# How a small protein might grip a PGAP1-like protein

The target is a PGAP1-like protein from Methylobacterium, and the sequence below may be one domain of it. Every structure and every outcome here is computed, and nothing has been measured in a lab.

Target sequence: MDDLILEYRLDDLWGYYEDADFRAAARARLRDALAAAASDTVLIAAHSMGGLIAYDVLRAAEADGTPMPRCDLVTLGAPLGLAELKLKLADEHGDLRVPAALAAWTNLMDRQDIATVGDDLAALYTPNAAGVRVRDVPVINAYRRPDGAENRHKSYGYLRTPEFARVVAGFLDAAA

The starting binder is a 64-residue minibinder.

Starting design: MIKIIIAFLNKLVIFDIDEGKVTITRDDLDDDDEDDEEEEEADVEDNEDVLDALIDVVDEAWDF

Predicted starting complex, target first:
């Protein structure tokens, strides 16, 4: 089980960085949705590789002038603390700064989720010009497969945490 | 408008929230379903209903 989970994570990372057409399509999909929402109030809930894509899209947009909404971001089991990814992100974006479009970034991570091994993101990503910092919030992903096995990386398990519920409620309350 | 976007490697689910309604749009990179209706509506009365809609969208198959 652990080997299969690690293998899938490495395959997705490899595919994202090695397949430029796939990477461009994944980025364009989120970029276009956010640009169309430039006057909306937006929460992005980004699971696993979705968190990497969200970071890349938001940083690229600030560099090239693509309009973005002011967003809240909640990352769920995102691999943004892995050493190899940090190097690739710094190489592409120049630094590891919280994207300028973010009004808040909450990082939900289960400490036993293999994707979130590494340092807390607040120690790695520097605040943006508005002073926004990553808020790292440890959670327990209690998801069980139908056969009873744990999967601490499962998106469904992150979405059911009380911490995620509070992020959503806070966002909706502030937007009202 | 108020929007929640759930982002995965190859999928987006977009929740447009307006005056007691949520509209849910699914945008999948595989796109064999480009002619299918991927838009739903649901009535929502409070934040818990919105949260339930977010949770219901996620399928076990999306993560492994």
């Amino acid at each position: 089980m652990d080997d299969l989970i690690l293998e899938y994570r490495l395959d997705d990372l490899w595919g994202y960085y090695e397949d430029a057409d796939f990477r461009a399509a994944a980025r364009a999909r989120l970029r276009d949705a956010l640009a169309a929402a430039a006057s909306d109030t937006v929460l992005i809930a980004a699971h696993s590789m979705g968190g990497l894509i969200a970071y890349d899209v938001l940083r690229a947009a600030e560099a090239d002038g693509t309009p973005m909404p002011r967003c809240d971001l909640v990352t769920l089991g995102a691999p943004l603390g892995l050493a190899e990814l940090k190097l690739k992100l710094a190489d592409e974006h120049g630094d590891l700064r919280v994207p300028a479009a973010l009004a808040a970034w909450t990082n939900l991570m289960d400490r036993q989720d293999i994707a979130t091994v590494g340092d807390d993101l607040a120690a790695l990503y520097t605040p943006n010009a508005a002073g926004v910092r990553v808020r790292d919030v440890p959670v327990i992903n209690a998801y069980r497969r139908p056969d009873g096995a744990e999967n601490r990386h499962k998106s469904y398990g992150y979405l059911r945490t009380p911490e995620f519920a509070r992020v959503v409620a806070g966002f909706l309350d502030a937007a009202a | 408008m108020i929007k929640i976007i759930i982002a995965f490697l190859n999928k987006l689910v977009i929740f447009d929230i307006d005056e007691g309604k949520v509209t849910i749009t699914r945008d999948d990179l595989d796109d064999d379903d480009e002619d299918d209706e991927e838009e739903e509506e649901a009535d929502v009365e409070d934040n818990e209903d919105v949260l339930d809609a977010l949770i219901d969208v996620v399928d076990e198959a999306w993560d492994f």

Its first strand, residues 2 to 7, runs along the edge of a target strand and pairs backbone to backbone with target Thr41, Leu43, Ala45 and His47. Next to it, Leu9, Leu12 and Leu29 sit near target Phe22, Arg29 and Leu30. A binder helix lays Leu51, Leu54 and Ile55 against the target's last helices, and the C-terminal tail reaches target Lys154 and Ser155. Each step below tries mutations on the template, meaning the best design so far.

1. Problem: What happens when the first strand takes three mutations at once, lysine 3 to glutamine, isoleucine 4 to threonine and isoleucine 5 to valine? Solution: The variant is predicted to bind much more weakly, so the template stays. Lys3 had a salt bridge with target Asp40, while Gln3 bonds to the backbone of target Phe171 and Leu172. Thr4 loses the packing of Ile4 on target Leu43 and Phe171, which Val5 takes over. The strand seems to have shifted along its partner, giving up pairing at target Thr41 and His47.

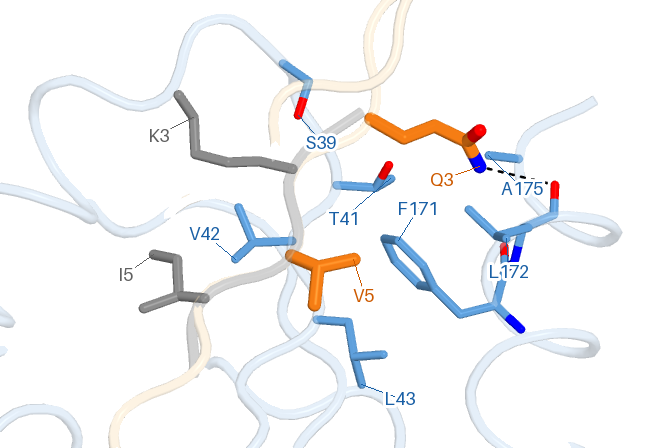
Lysine 3 to glutamine and isoleucine 5 to valine near target Leu43, Phe171 and Leu172, with the old side chains gray, the new ones orange and the target's residues blue. Only one of the repeated predictions is pictured each time, with dashes for its possible hydrogen bonds; the text counts only contacts that most of the models share.

2. Problem: Can the same strand take larger and smaller side chains together, with isoleucine 4 to tyrosine and isoleucine 5 to valine, plus asparagine 47 to phenylalanine on the helix? Solution: This trio is predicted to weaken binding greatly, and the template is unchanged. Ile4 packed on target Leu43 and Phe171, and Asn47 hydrogen-bonded to target Asp173. The model cannot place the variant reliably, so its new contacts are unknown and the cause stays open.

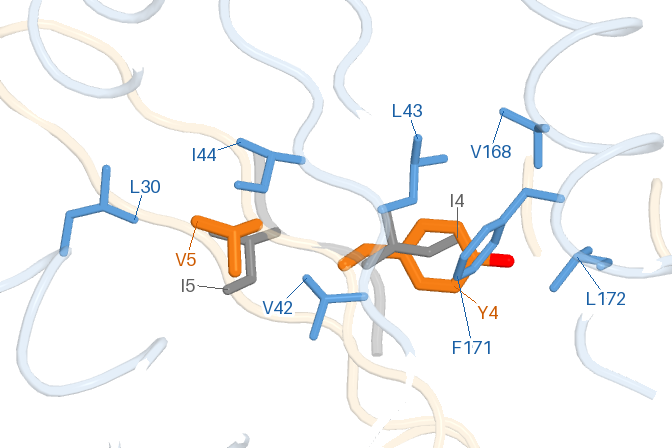
Isoleucine 4 to tyrosine and isoleucine 5 to valine, drawn with target Leu43, Val168 and Phe171.

3. Problem: How do gentler mutations fare in the loops, with leucine 9 to isoleucine, valine 58 to isoleucine and glutamate 60 to glutamine? Solution: Predicted binding is about the same, and the template is kept. Ile9 holds target Asp12, Phe22 and Met49 and adds Ile53, and Ile58 adds target Arg160. Gln60 loses the contacts Glu60 made with target Tyr143 and Lys154. These small gains and losses may roughly cancel.

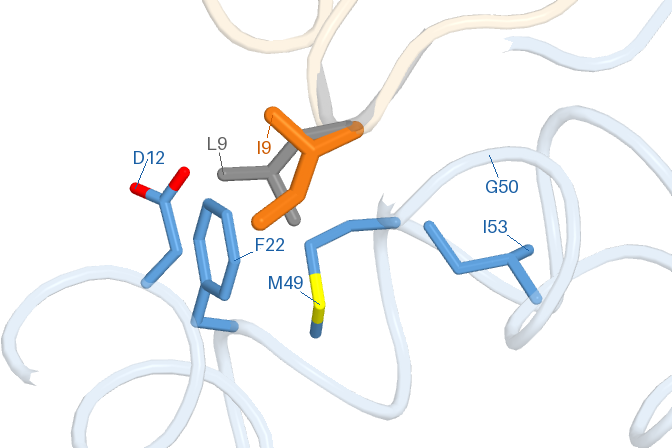
Leucine 9 to isoleucine beside target Phe22, Met49 and Ile53.

4. Problem: Is there room for bulk at the end of the first strand and in the tail, with alanine 7 to tyrosine, valine 58 to leucine and aspartate 63 to tyrosine? Solution: The variant is predicted to bind more weakly, and the template stands. Tyr7 keeps the strand pairing and gains target Leu30, Gly50 and Ile53. Leu58, however, drops target Tyr156, and Tyr63 gives up the hydrogen bonds Asp63 made to target Ser155. Losing that polar contact may cost more than the added bulk returns.

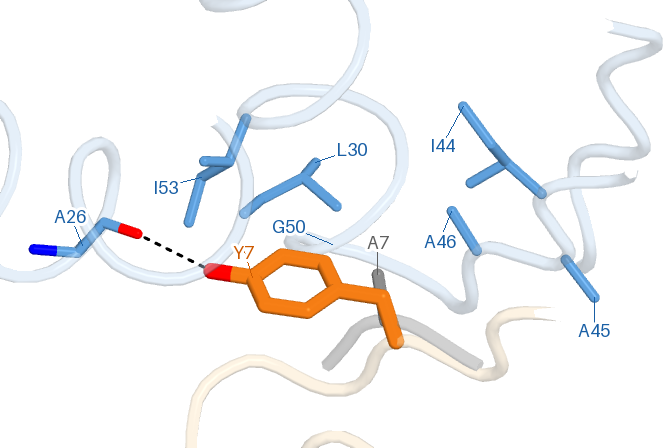
Alanine 7 to tyrosine near target Ala26, Leu30, Gly50 and Ile53.

5. Problem: What do isoleucine 4 to threonine on the first strand, isoleucine 17 to lysine on the second and valine 50 to isoleucine on the helix do together? Solution: They are predicted to weaken binding greatly, so the template does not change. Ile4 packed on target Leu43 and Phe171, Ile17 only grazed target Leu172, and Val50 packed on that same leucine. The variant has no reliable modelled position, so the contacts cannot say which mutation matters.

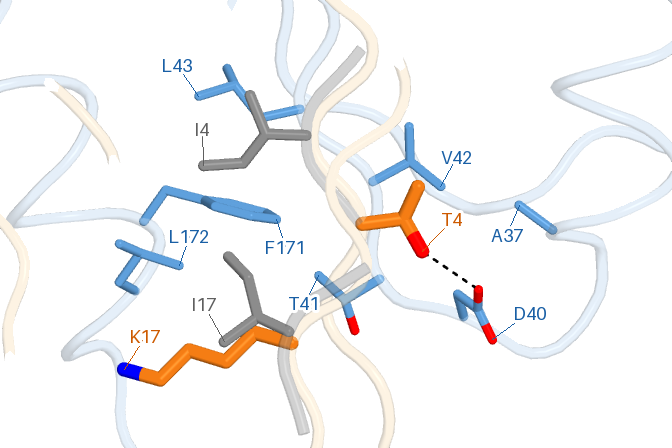
Isoleucine 4 to threonine and isoleucine 17 to lysine, shown with target Leu43, Phe171 and Leu172.

6. Problem: What if two acids on neighboring strands are replaced, aspartate 27 to leucine and aspartate 33 to asparagine, along with valine 50 to isoleucine on the helix? Solution: This variant is predicted to bind more tightly and becomes the template. Leu27 still packs on target Arg29 but gives up Asp27's salt bridge, while Asp35 now reaches that arginine. Asn33 touches target Phe22 and Ala25, where Asp33 touched nothing steadily, and Ile50 stays on target Leu172. An uncharged side chain may suit the patch around Phe22 better, though the three mutations are not separated.

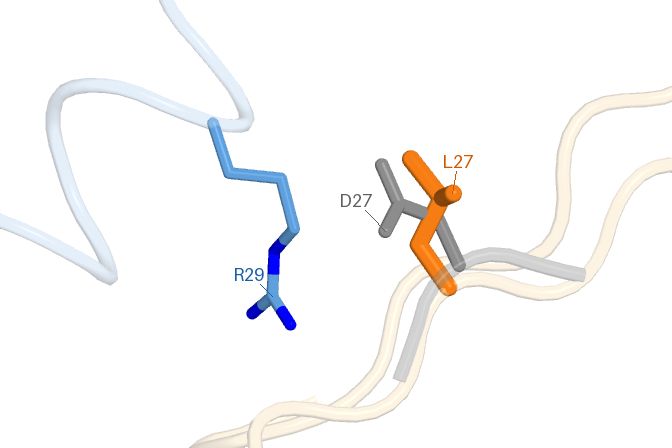
Aspartate 27 to leucine against target Arg29.

7. Problem: How does the template respond to alanine 7 to valine on the first strand, aspartate 35 to glutamate on the fourth and aspartate 59 to tyrosine in the tail? Solution: It is predicted to bind more weakly, and the template remains. Val7 keeps its pairing and adds target Leu30 and Gly50, and Tyr59 newly packs on target Tyr156. Glu35 loses Asp35's salt bridge with target Arg29, a loss that may outweigh both gains.

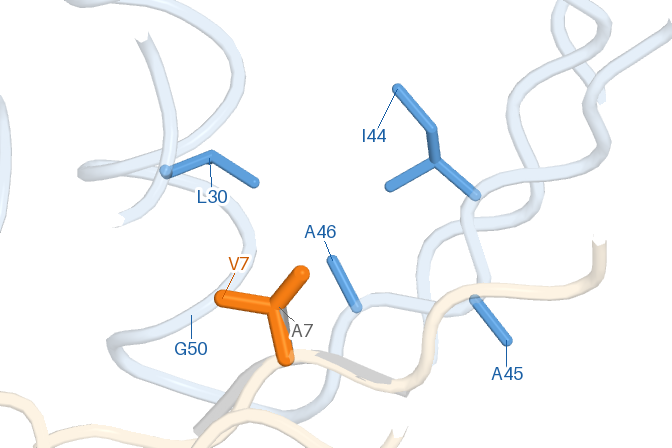
Alanine 7 to valine close to target Leu30, Ala46 and Gly50.

8. Problem: Can uncharged side chains serve along this edge, with lysine 3 to valine, asparagine 10 to valine and leucine 12 to tyrosine? Solution: Binding is predicted to weaken greatly, and the template is retained. Val3 keeps the strand pairing but loses the salt bridge with target Asp40. Val10 stays on target Phe22 without the backbone bond to target Arg29. Tyr12 gains a hydrogen bond to the backbone of target Ala26, yet Asn33 and Asp35 lose their packing nearby. The lost charge pair is one plausible cause.

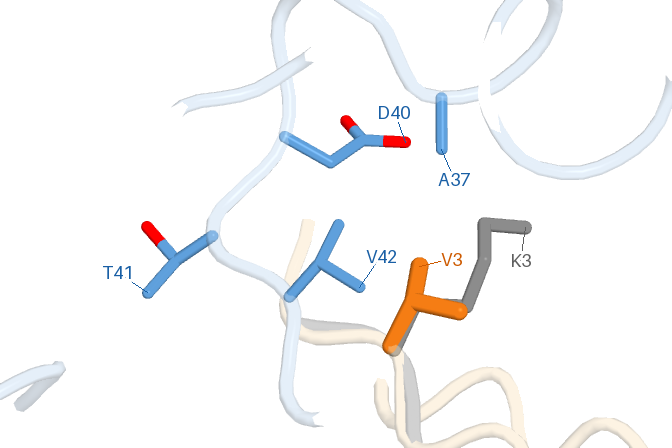
Lysine 3 to valine by target Ala37, Asp40 and Val42.

9. Problem: Do aromatic rings do better at two of these sites, with lysine 3 to tyrosine and leucine 12 to phenylalanine, plus lysine 11 to glutamate? Solution: The variant is predicted to bind more weakly, leaving the template in place. Tyr3 packs on target Ala37, Asp40 and Val42, and Phe12 adds target Ile53. But Lys3's salt bridge is gone, and Leu27 no longer packs on target Arg29. Tyrosine cannot replace lysine's positive charge beside Asp40, which may be part of the reason.

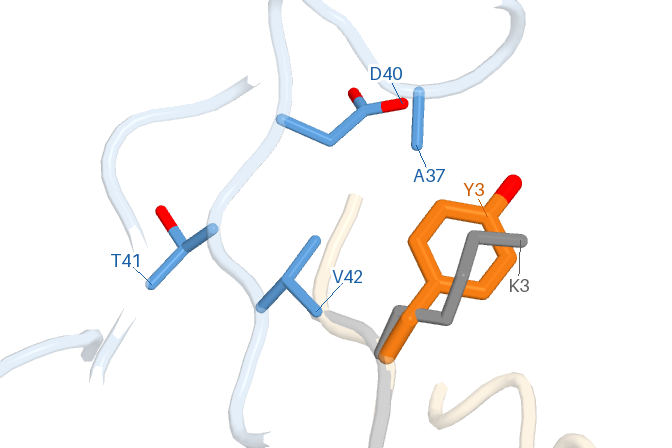
Lysine 3 to tyrosine with target Ala37, Asp40 and Val42.

10. Problem: What follows from changing charge in three places, with asparagine 10 to arginine in a loop, aspartate 36 to threonine on the fourth strand and phenylalanine 64 to aspartate at the C-terminus? Solution: The result is predicted to bind more tightly and is the new template. Phe64 made only faint contacts, whereas Asp64 forms a salt bridge with target Lys154 and hydrogen bonds to target Ser155. Arg10 keeps Asn10's contacts with target Phe22 and Arg29, and residue 36 touches nothing steadily before or after. The acid's match to a lysine is the likeliest gain, though it was not tested alone.

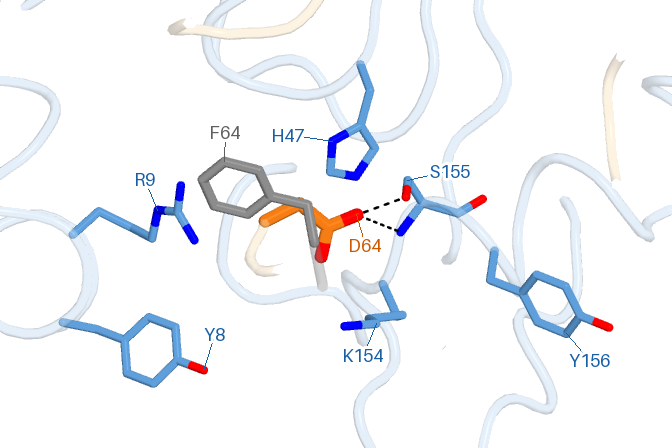
Phenylalanine 64 to aspartate beside target His47, Lys154 and Ser155.

11. Problem: Does the template tolerate lysine 3 to isoleucine, arginine 10 to lysine and isoleucine 55 to threonine? Solution: It is predicted to bind much more weakly, so the template holds. Lys3 packed on target Ala37, Arg10 on target Phe22, and Ile55 on target Tyr156 and Leu159. With no dependable modelled placement, the new contacts are unknown. Threonine is smaller and more polar than isoleucine, which may hurt at 55.

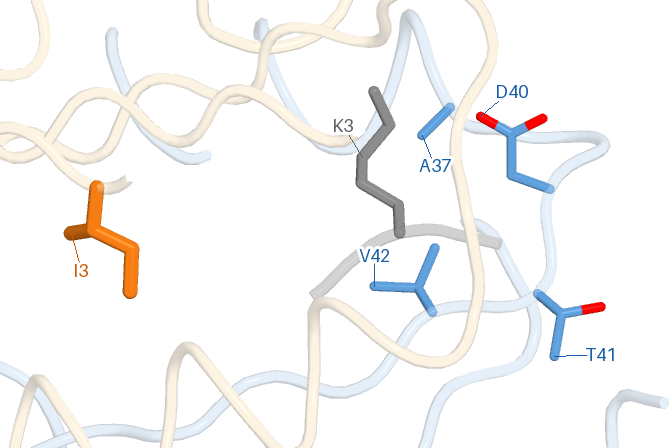
Lysine 3 to isoleucine, with the variant laid onto the earlier design's pose near target Ala37, Asp40 and Val42.

12. Problem: What do isoleucine 5 to methionine, leucine 9 to proline and aspartate 28 to glutamine do? Solution: Predicted binding hardly moves, and the template is kept. Met5 preserves the strand pairing and reaches target Ala33, Leu34 and Val42. Pro9 keeps target Met49 but loses Asp12 and Phe22, and residue 28 grazes target Arg29 either way. Methionine's added greasy contact may offset what proline gives up.

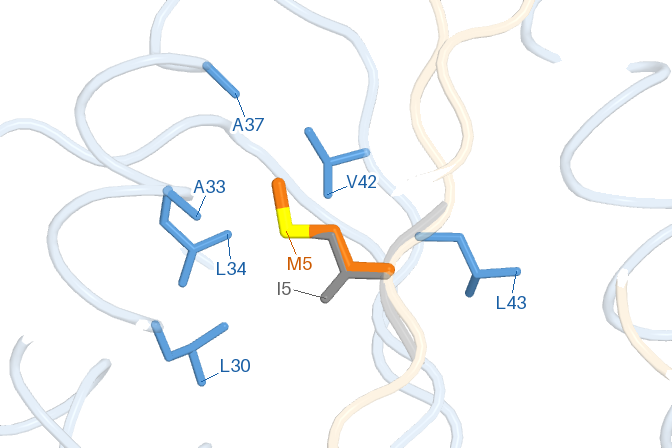
Isoleucine 5 to methionine near target Ala33, Leu34 and Val42.

13. Problem: How does the interface take leucine 9 to phenylalanine in the loop, leucine 51 to lysine on the helix and glutamate 60 to glutamine in the tail? Solution: Together they are predicted to weaken binding, and the template persists. Phe9 adds target Tyr16 to Leu9's contacts. Lys51 only skims the helix where Leu51 packed on target Phe164, Ala165 and Val168, and Gln60 loses target Tyr143 and Lys154. A charge on that greasy surface is a likely cost.

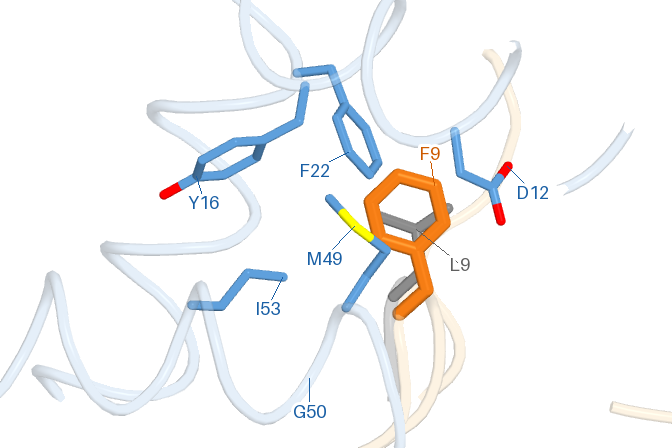
Leucine 9 to phenylalanine around target Tyr16, Phe22 and Met49.

14. Problem: Do methionine 1 to arginine, leucine 12 to isoleucine and asparagine 47 to leucine alter the balance? Solution: The variant is predicted to bind about as tightly as before, and the template is unaltered. Arg1 keeps its contacts with target Thr41 and Asp40, and Ile12 still packs on target Arg29 and Leu30. Leu47 swaps target Leu172 and the hydrogen bond to Asp173 for packing on Ala169. Similar size and greasiness may explain why isoleucine serves at 12.

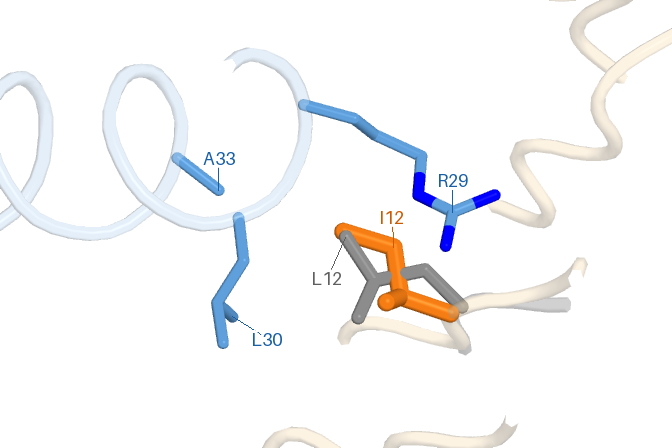
Leucine 12 to isoleucine against target Arg29 and Leu30.

15. Problem: What if leucine 29 to aspartate, leucine 54 to tryptophan and aspartate 64 to glutamate are combined? Solution: Binding is predicted to weaken greatly, so the template stays put. Asp29 loses Leu29's packing on target Phe22, Ala25 and Ala26, while Trp54 keeps target Phe164 and Val168. Glu64 pairs with target Ser155 through its backbone but loses Asp64's salt bridge with target Lys154. A charge among greasy residues at 29 and the lost salt bridge at 64 may both contribute.

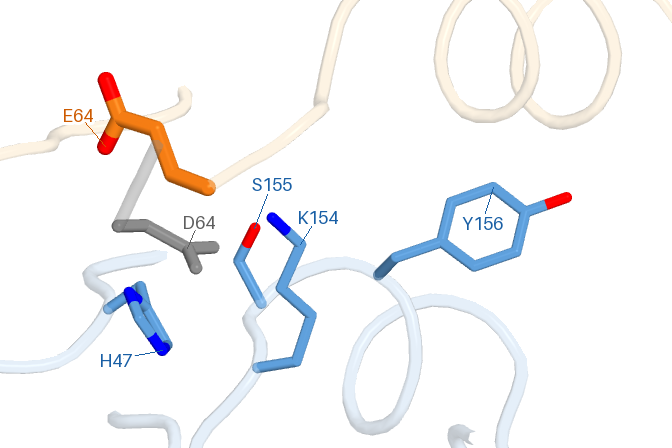
Aspartate 64 to glutamate by target His47, Lys154 and Ser155.

16. Problem: Can the template absorb phenylalanine 8 to leucine, lysine 11 to glycine and asparagine 47 to methionine? Solution: It is predicted to bind much more weakly, and no mutation is carried forward. Leu8 keeps target His47 but loses Ser155, and residue 11 barely meets target Arg29 in either form. Met47 trades the hydrogen bond to target Asp173 for packing on Ala169. These modest changes do not fully explain so large a drop.

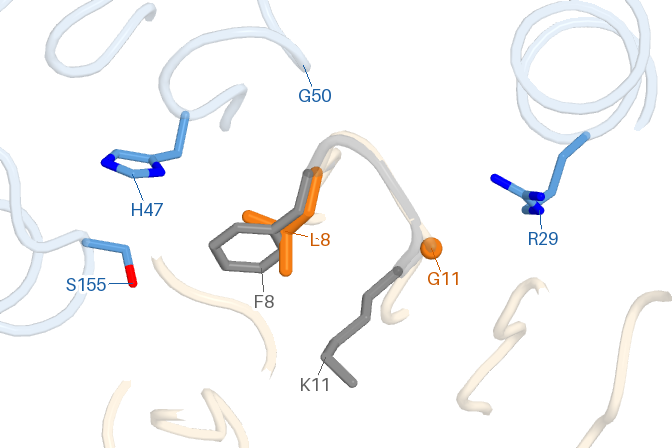
Phenylalanine 8 to leucine and lysine 11 to glycine near target Arg29, His47 and Ser155.

17. Problem: What is the effect of leucine 9 to phenylalanine, isoleucine 50 to alanine and glutamate 60 to phenylalanine? Solution: The variant is predicted to bind much more weakly, and the template is untouched. Phe9 again adds target Tyr16, but Ala50 barely reaches target Leu172, and Phe60 loses target Tyr143 and Lys154. Alanine is probably too small to replace isoleucine's packing.

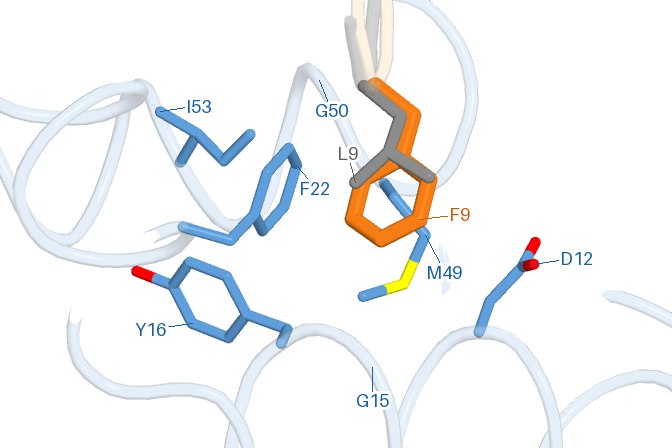
Leucine 9 to phenylalanine near target Tyr16, Phe22 and Met49.

The best design overall is the template set at step 10. It carries leucine 27, asparagine 33, isoleucine 50, arginine 10, threonine 36 and aspartate 64, and it is predicted to bind much more tightly than the starting design.

Final design: MIKIIIAFLRKLVIFDIDEGKVTITRLDLDDDNEDTEEEEEADVEDNEDILDALIDVVDEAWDD

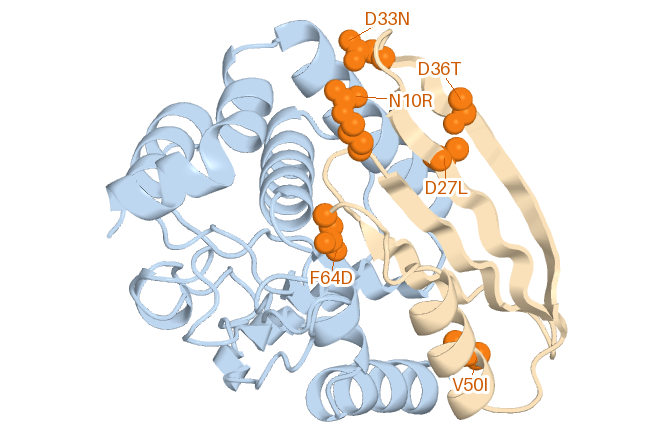
The whole final complex, with the target pale blue, the binder pale orange and the side chains that differ from the start as orange spheres.

What this target wants from a binder

The predictions favor a first strand that stays paired with target residues 41 to 47. Lysine at 3 and isoleucine at 4 outlast every replacement tried, though always in combinations. At 5, methionine holds level while valine appears only in much weaker variants. Alanine at 7 is best left small, since tyrosine and valine add contacts without a predicted gain.

Around target Phe22 and Arg29, the predictions favor greasy side chains at 9, 12 and 29, with isoleucine also acceptable at 9 and 12, and an aspartate at 35 to pair with Arg29. Against the target's last helices, keep greasy side chains at 50, 51, 54 and 55, and avoid lysine at 51. In the tail, valine suits 58, glutamate at 60 keeps contacts that glutamine and phenylalanine lose, and aspartate at 64 meets target Lys154 in a way the longer glutamate does not.

Extra contacts alone are a poor guide, because several variants gain them and are still predicted to bind more weakly. Since the mutations came in groups, each of these preferences is a lead to test singly.